Edits to a minibinder against the Culicoides protein CSON005000

The binder covered a largely hydrophobic face of CSON005000, a protein from Culicoides, formed by several strands and rimmed by loops. The target sequence, possibly one domain of the protein, was: MPSGTQGFDYINEVTIGGHKTDIVCHKFKNQTLLIVTQYGKMANVLSVENQVFNGAMTNKQKVYEIKPKLGNVSDETQGAIRYLMNYLQCNNLIISLALKVINKDILIELRDELGKIQCLK

The starting minibinder, 92 residues long, was: MKIKRVRVKRLSDDVVRVTIEFSDGEVETVDVTLEALERFEKDFSSLRKEYGEEVQRLIDHIDKEFEADEDDYVFVFLIILLKDGSYEPLKN

This is the structural model for those sequences.
Amino acid sequence: MPSGTQGFDYINEVTIGGHKTDIVCHKFKNQTLLIVTQYGKMANVLSVENQVFNGAMTNKQKVYEIKPKLGNVSDETQGAIRYLMNYLQCNNLIISLALKVINKDILIELRDELGKIQCLK
Amino acid sequence: MKIKRVRVKRLSDDVVRVTIEFSDGEVETVDVTLEALERFEKDFSSLRKEYGEEVQRLIDHIDKEFEADEDDYVFVFLIILLKDGSYEPLKN
């Protein structure tokens, strides 16, 4: 076949906290797309951007600005995203994160699964 | 926040302007080729047909406007990716 097939860099279905979890990841030019849902569809869209603080020579620390773009986004969801970003190596992310429960155990399971994904490294 | 209204205006044979008005009054505008919209529709349909249907709605409403459905999340990804120049067709 002369025409090729198209595909996202990573598509998988895993079990996290006993729930079927769809994970999609694709690295675009300046952004990485990540969809994580336990509901079979997206429920929000947020952009996450690594920010460099003024005064970087004395306090060089990565800080992420999380901007909800669509949907109702709880502080709990934003906190989960910050936790995940501190583990991940990507600097710019567009994410949809829809978990049935957010707690430390769930986030550790998710973190470990995301650590297997090349486009997030 | 939610999308209030979407407008699609044809600028040329190949280019449309998509304007999204959000419930908080923010407005986002991007110019995009019809080819890119068709590729985006195809790419997201491969994940879930309803995602592709969201993009198809933009294609179906050239020179029109519509109120967004509550589940119209995918074309916000498109707007974000297009505005910063990140979008590339998915690889074969």

Its first helix lay against target F8, I11, V24 and L33, and its second against M42. Its third crossed target V45, K69, L70 and I94, and its C-terminal loop ran along F28 to Q31. All structures and changes in binding described here came from prediction, not experiment. Edits always refer to binder residues.

Round 1. I80F/L81I was predicted to bind more weakly than the starting design and was dropped. In the third helix, F80 touched the same target residues as isoleucine had, K69 and I94. I81 kept target F28 but traded I94 for L33. The branch near its backbone may have fitted less well, though the two edits were not separated.

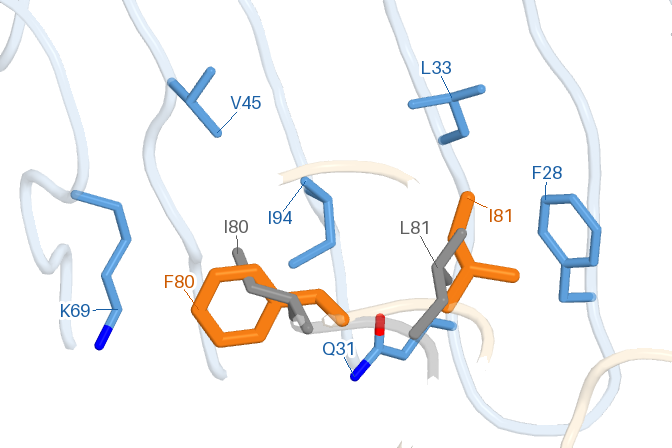
L81I and I80F near target F28, L33, K69 and I94, with old side chains in gray, new ones in orange and target residues in blue. The close-ups each come from a single predicted structure, whose polar contacts are dashed; only those that persist from model to model count as bonds in the text.

Round 2. K2I/D72G was more likely to bind, by the model, and became the best design so far. Both loop positions only grazed target L70 afterwards, but binder F22 now packed against it, and D43 reached target F8. Removing two charges near an exposed leucine may have let the binder settle closer.

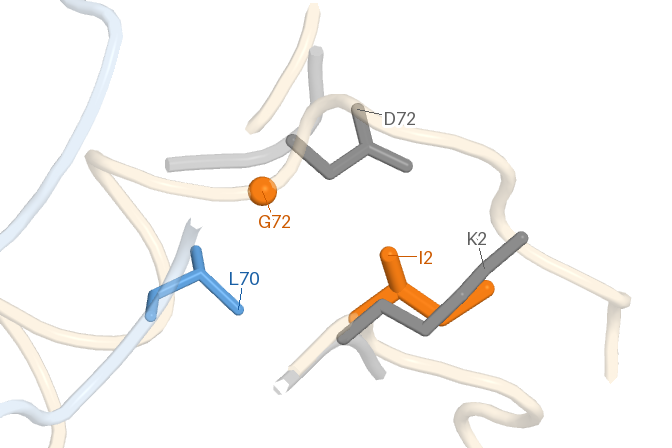
K2I and D72G beside target L70.

Round 3. The model made M1Q/D84K/S86I/K91A far less likely to bind, and it was discarded. It had no reliable placement on the target. In the C-terminal loop, D84 and S86 had hydrogen-bonded to target K29, N30 and Q31, so replacing both short polar residues plausibly disrupted that edge. M1 had bonded to target G71 through its backbone, and K91 had made little contact.

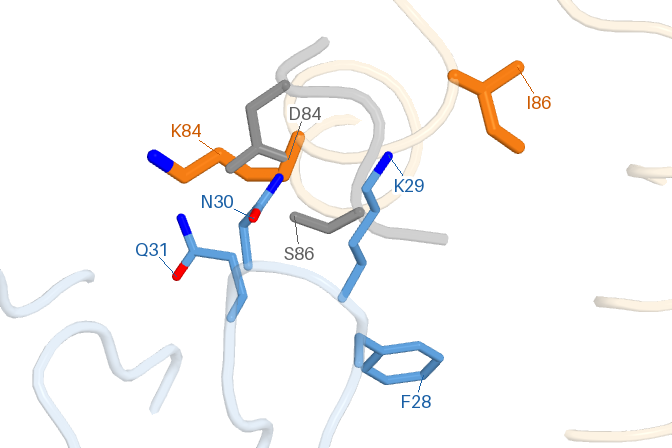
S86I and D84K by target F28 to Q31, with the variant placed on the earlier pose.

Round 4. D84N/E88L was predicted to bind much more weakly and was not kept. N84 lost the hydrogen bonds to target N30 and Q31, and L88 left K29. The whole binder shifted, pulling its L47 off target F8 and V24. Asparagine is close to aspartate in size, so charge may have mattered, at either position.

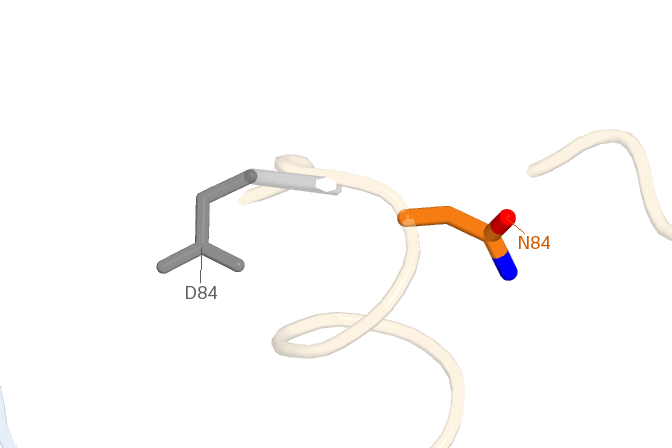
D84N, with the old binder placed on the new pose and no target residue near enough to draw.

Round 5. R48S/L81I/S86K/L90V was rejected as far less likely to bind, by the model. Binder L90 had nestled among target G7, F8, H26 and F28, whereas the shorter valine touched only K27. K86 lost the hydrogen bonds made by serine, I81 kept only target F28, and S48 gave up a bond to the backbone of target G40. The losses clustered toward the binder's C-terminus.

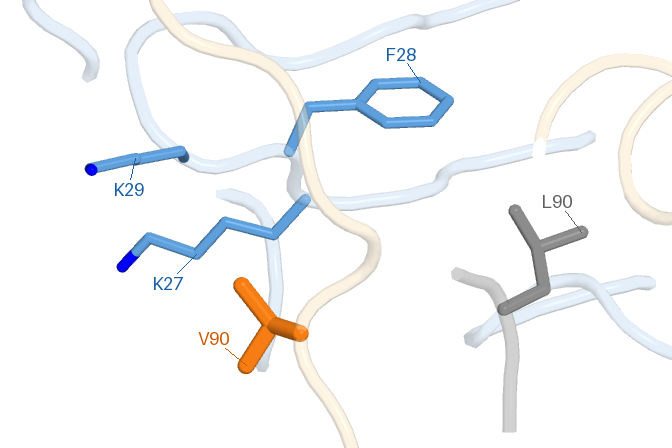
L90V near target K27, F28 and K29, with the old binder placed on the new pose.

Round 6. I2L/R48S/H61N/I80E was predicted to bind more tightly and became the best design so far. E80 still packed on target I94, while adding a salt bridge to K69 and a backbone hydrogen bond to Q31. Glutamate can lay its methylenes on a hydrophobic surface and offer its charge at the rim, making it the likeliest contributor. L2 stayed marginal and N61 stayed off the target. S48 again lost the bond to target G40, which was evidently dispensable here.

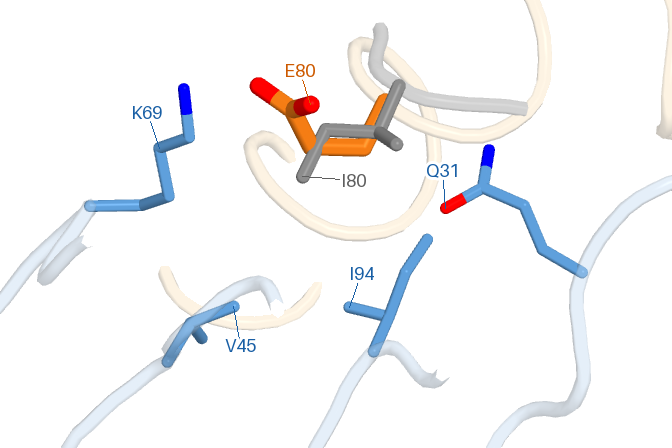
I80E among target Q31, V45, K69 and I94.

Round 7. With Y51L/F77Y, predicted binding tightened, and this variant became the best design so far. In the third helix, Y77 kept the ring's contacts with target L33, I35, M42, V45 and I94, and added a hydrogen bond to S96. Tyrosine suits a greasy pocket containing a polar partner. L51 stayed on target M42 but lost the bond to its backbone and the contact with K41. Neither edit was tested alone.

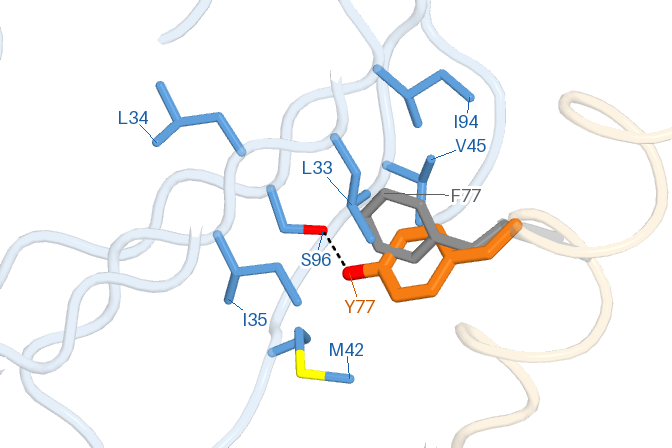
F77Y among target L33, I35, M42, V45, I94 and S96.

Round 8. L47R/E80Y/L81M/K91R was far less likely to bind, by the model, which found no dependable pose, and it was set aside. Arginine put a charge where binder L47 had met hydrophobic target F8, I11 and V24, and Y80 could not form the salt bridge to target K69. Either could have been costly, as could changing L81 against target F28 and I94. Position 91 had been peripheral.

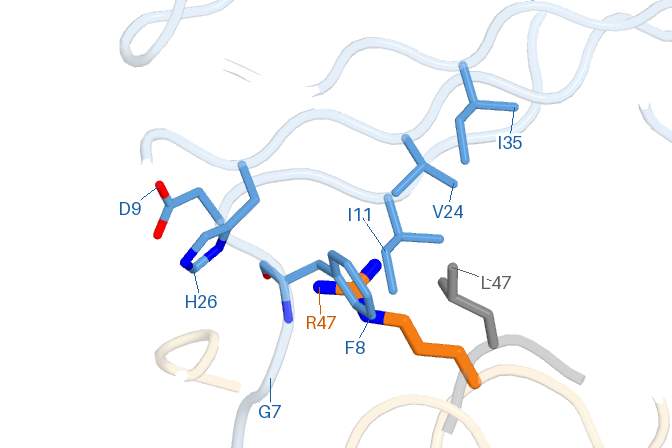
L47R by target F8, I11 and V24, with the variant placed on the earlier pose.

Round 9. Predicted binding weakened with E41R/S86E, so the round 7 design stayed. Position 41, in the first helix, had no lasting target contact either way. E86 lost all of serine's contacts with target K29, N30 and Q31, and binder D84 lost its hydrogen bonds too. A longer, charged side chain probably unsettled the loop.

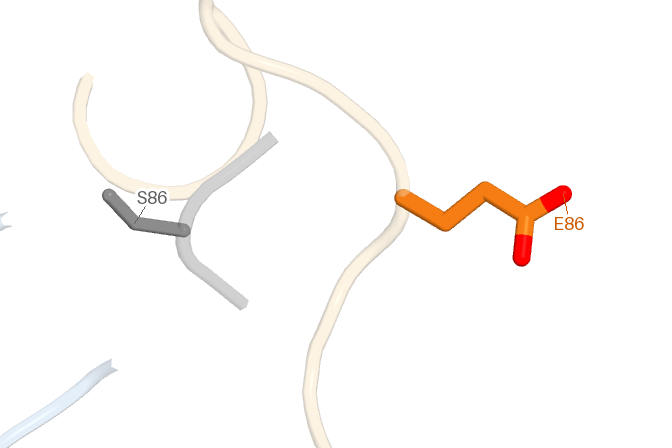
S86E, with the old binder placed on the new pose and no target residue near enough to draw.

Round 10. L2Q/I3A/D43E/E80M was predicted to bind much more weakly and was dropped. No trustworthy pose emerged. Alanine shortened the side chain that had packed on target L70, and methionine removed the charge facing target K69. L2 and D43 had only brushed the target, making their edits less obvious causes.

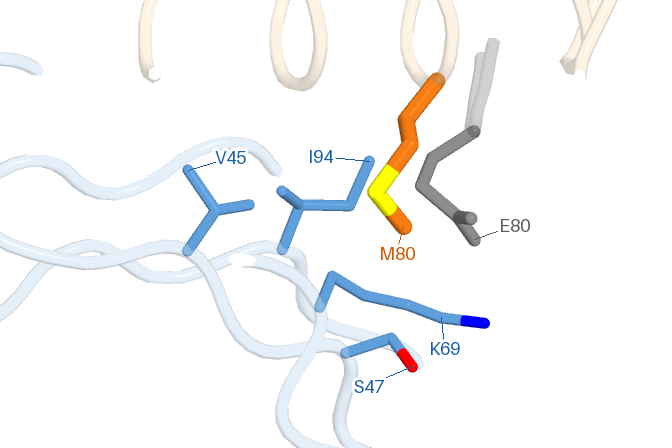
E80M near target V45, S47, K69 and I94.

Round 11. By the model, D43S/L90F was far less likely to bind, and it was not carried forward. S43 gained contact with target F8, but F90 held no steady contact where leucine had met G7, F8, H26 and F28. Binder F44 also left target L33. Together with round 5, this suggested a niche suited to leucine's size and shape.

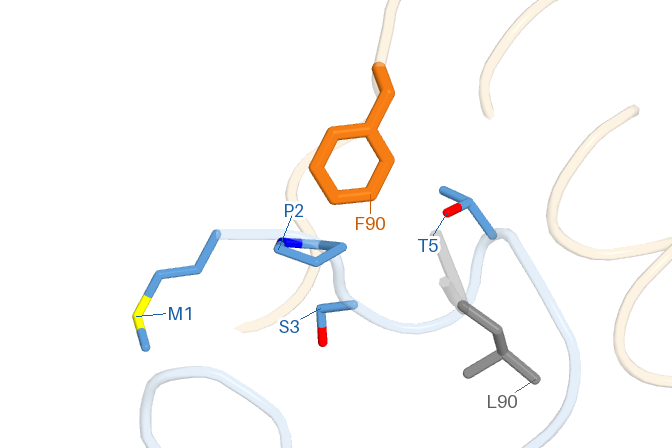
L90F near target M1, P2, S3 and T5, with the old binder placed on the new pose.

Round 12. L2V/I3K/L51V/K83M was discarded, with much weaker predicted binding and no credible pose. K3 brought a charge to the contact with target L70, and V51 shortened the side chain resting on target M42. Position 2 had been marginal. Methionine removed binder K83's like charge near target K69, but any benefit was hidden.

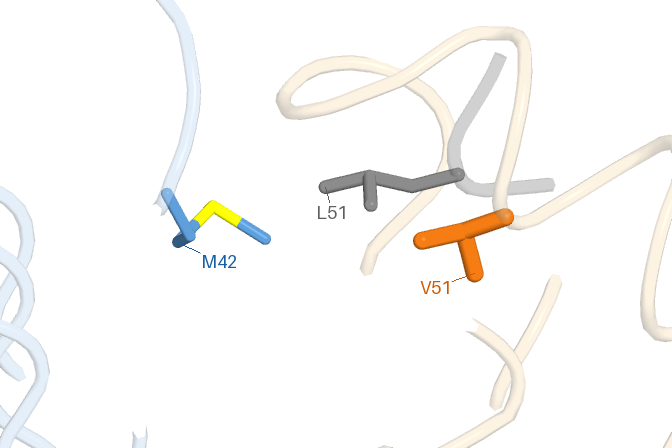
L51V beside target M42, with the variant placed on the earlier pose.

Round 13. S86I/Y87F proved far less likely to bind, by the model, and was rejected. Its placement was uncertain. F87 retained the ring that had packed on target F28, whereas I86 replaced a small polar residue bonded along target K29 to Q31. That made isoleucine the stronger suspect, although the lost tyrosine hydroxyl could also have mattered.

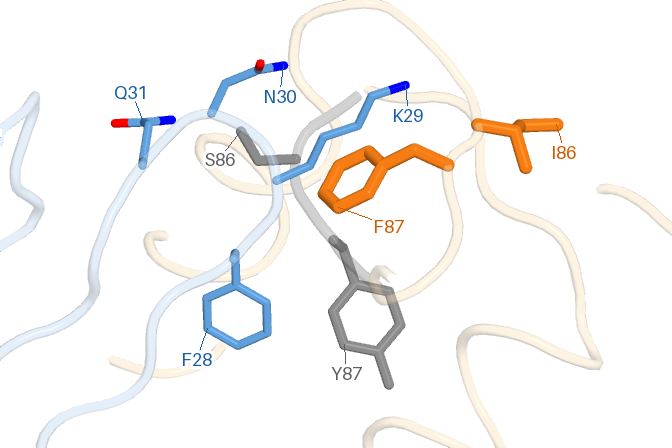
S86I and Y87F by target F28 to Q31, with the variant placed on the earlier pose.

Round 14. For E80V/E88D, predicted binding was much weaker, and the round 7 design stayed. The model could not place the variant reliably. Valine could not pair with target K69 and is a poor helix former, while D88 kept its charge at a position barely touching target F28 and K29. Position 80 seemed the likelier cause, though charge alone was an incomplete explanation, since earlier designs had docked with isoleucine there.

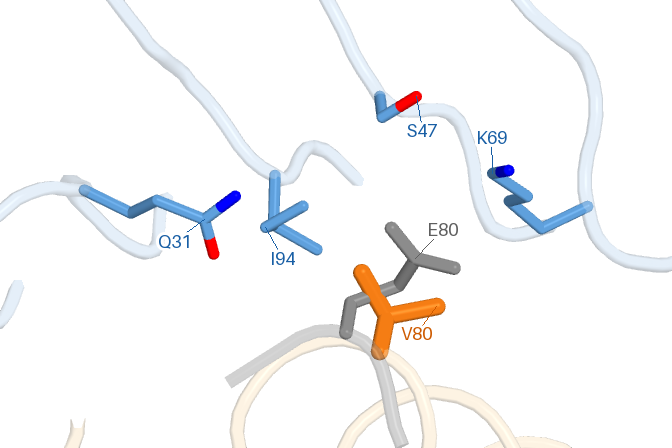
E80V near target Q31, S47, K69 and I94.

Round 15. V76I/E80I/D84G/S86I was predicted to bind far more weakly and was dropped. It lacked a convincing pose. The edits removed the side chains that had bonded to target K69, N30 and Q31, and enlarged the residue against target V45 and L70. Losing several polar anchors together probably hurt, leaving the effect of I76 unknown.

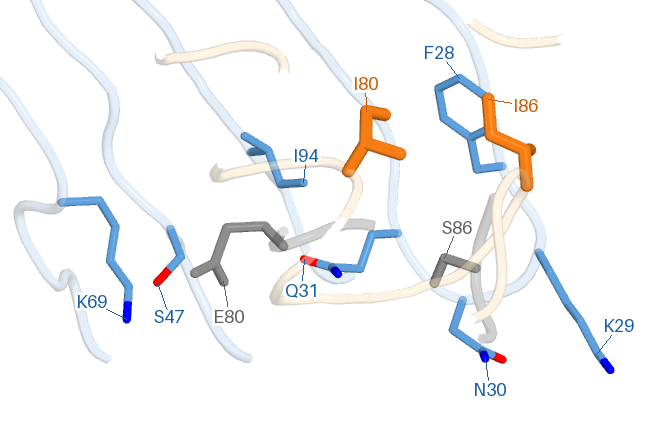
S86I and E80I by target F28 to Q31, K69 and I94, with the variant placed on the earlier pose.

Round 16. L51A/D71E/G72A/E80K came out far less likely to bind, by the model, and was not kept. Its pose was unresolved. K80 put a positive charge where glutamate had paired with target K69, and A51 removed most of the side chain covering target M42. Both were plausible causes, while positions 71 and 72 had only skimmed target L70.

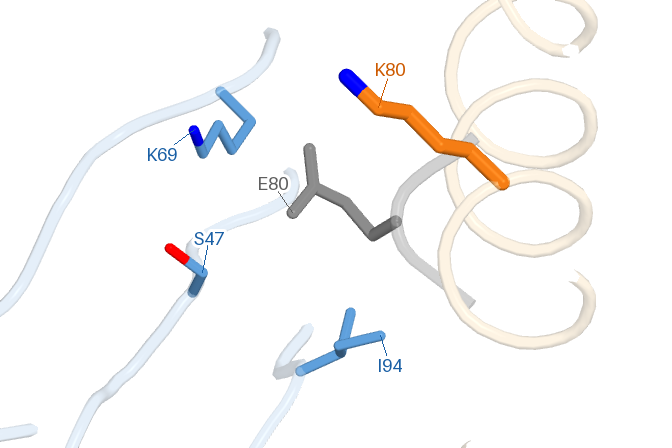
E80K near target S47, K69 and I94, with the variant placed on the earlier pose.

The best design overall came from round 7 and carried K2L/R48S/Y51L/H61N/D72G/F77Y/I80E. It was predicted to bind far more tightly than the start, with a confidently modelled interface. Its sequence was: MLIKRVRVKRLSDDVVRVTIEFSDGEVETVDVTLEALERFEKDFSSLSKELGEEVQRLIDNIDKEFEADEDGYVFVYLIELLKDGSYEPLKN

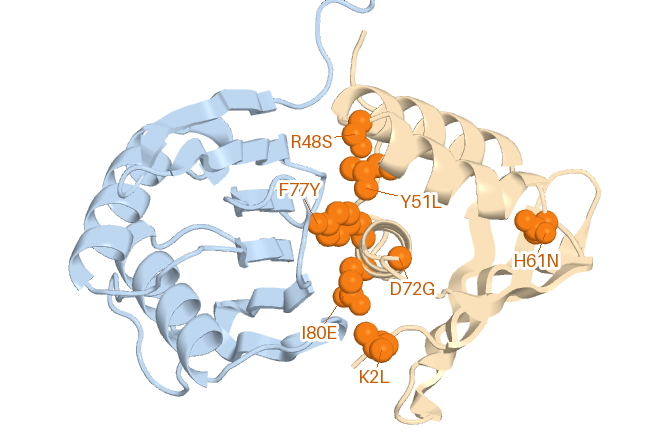
The final complex, with the target in pale blue, the binder in pale orange and side chains that differ from the start as orange spheres.

Against this target, the predictions favored a hydrophobic center held by polar contacts at its rim, though every edit was judged in combination with others. Binder Y77 filled the center and reached target S96. Nonpolar or aromatic side chains surrounded it: F44 and L47 on the patch around target F8, L51 on M42, and I3, F22, Y73 and V76 on L70. Binder L81 and Y87 covered target F28, and L90 fitted between F8, H26 and F28. At the rim, the model preferred glutamate at binder position 80, facing target K69, and the short polar D84 and S86 along target K29 to Q31.

The predictions argued against putting charges at binder positions 3 or 47, shrinking L51, reshaping L81 or L90, placing bulkier residues at 86, and giving up the acidic side chains at 80 or 84.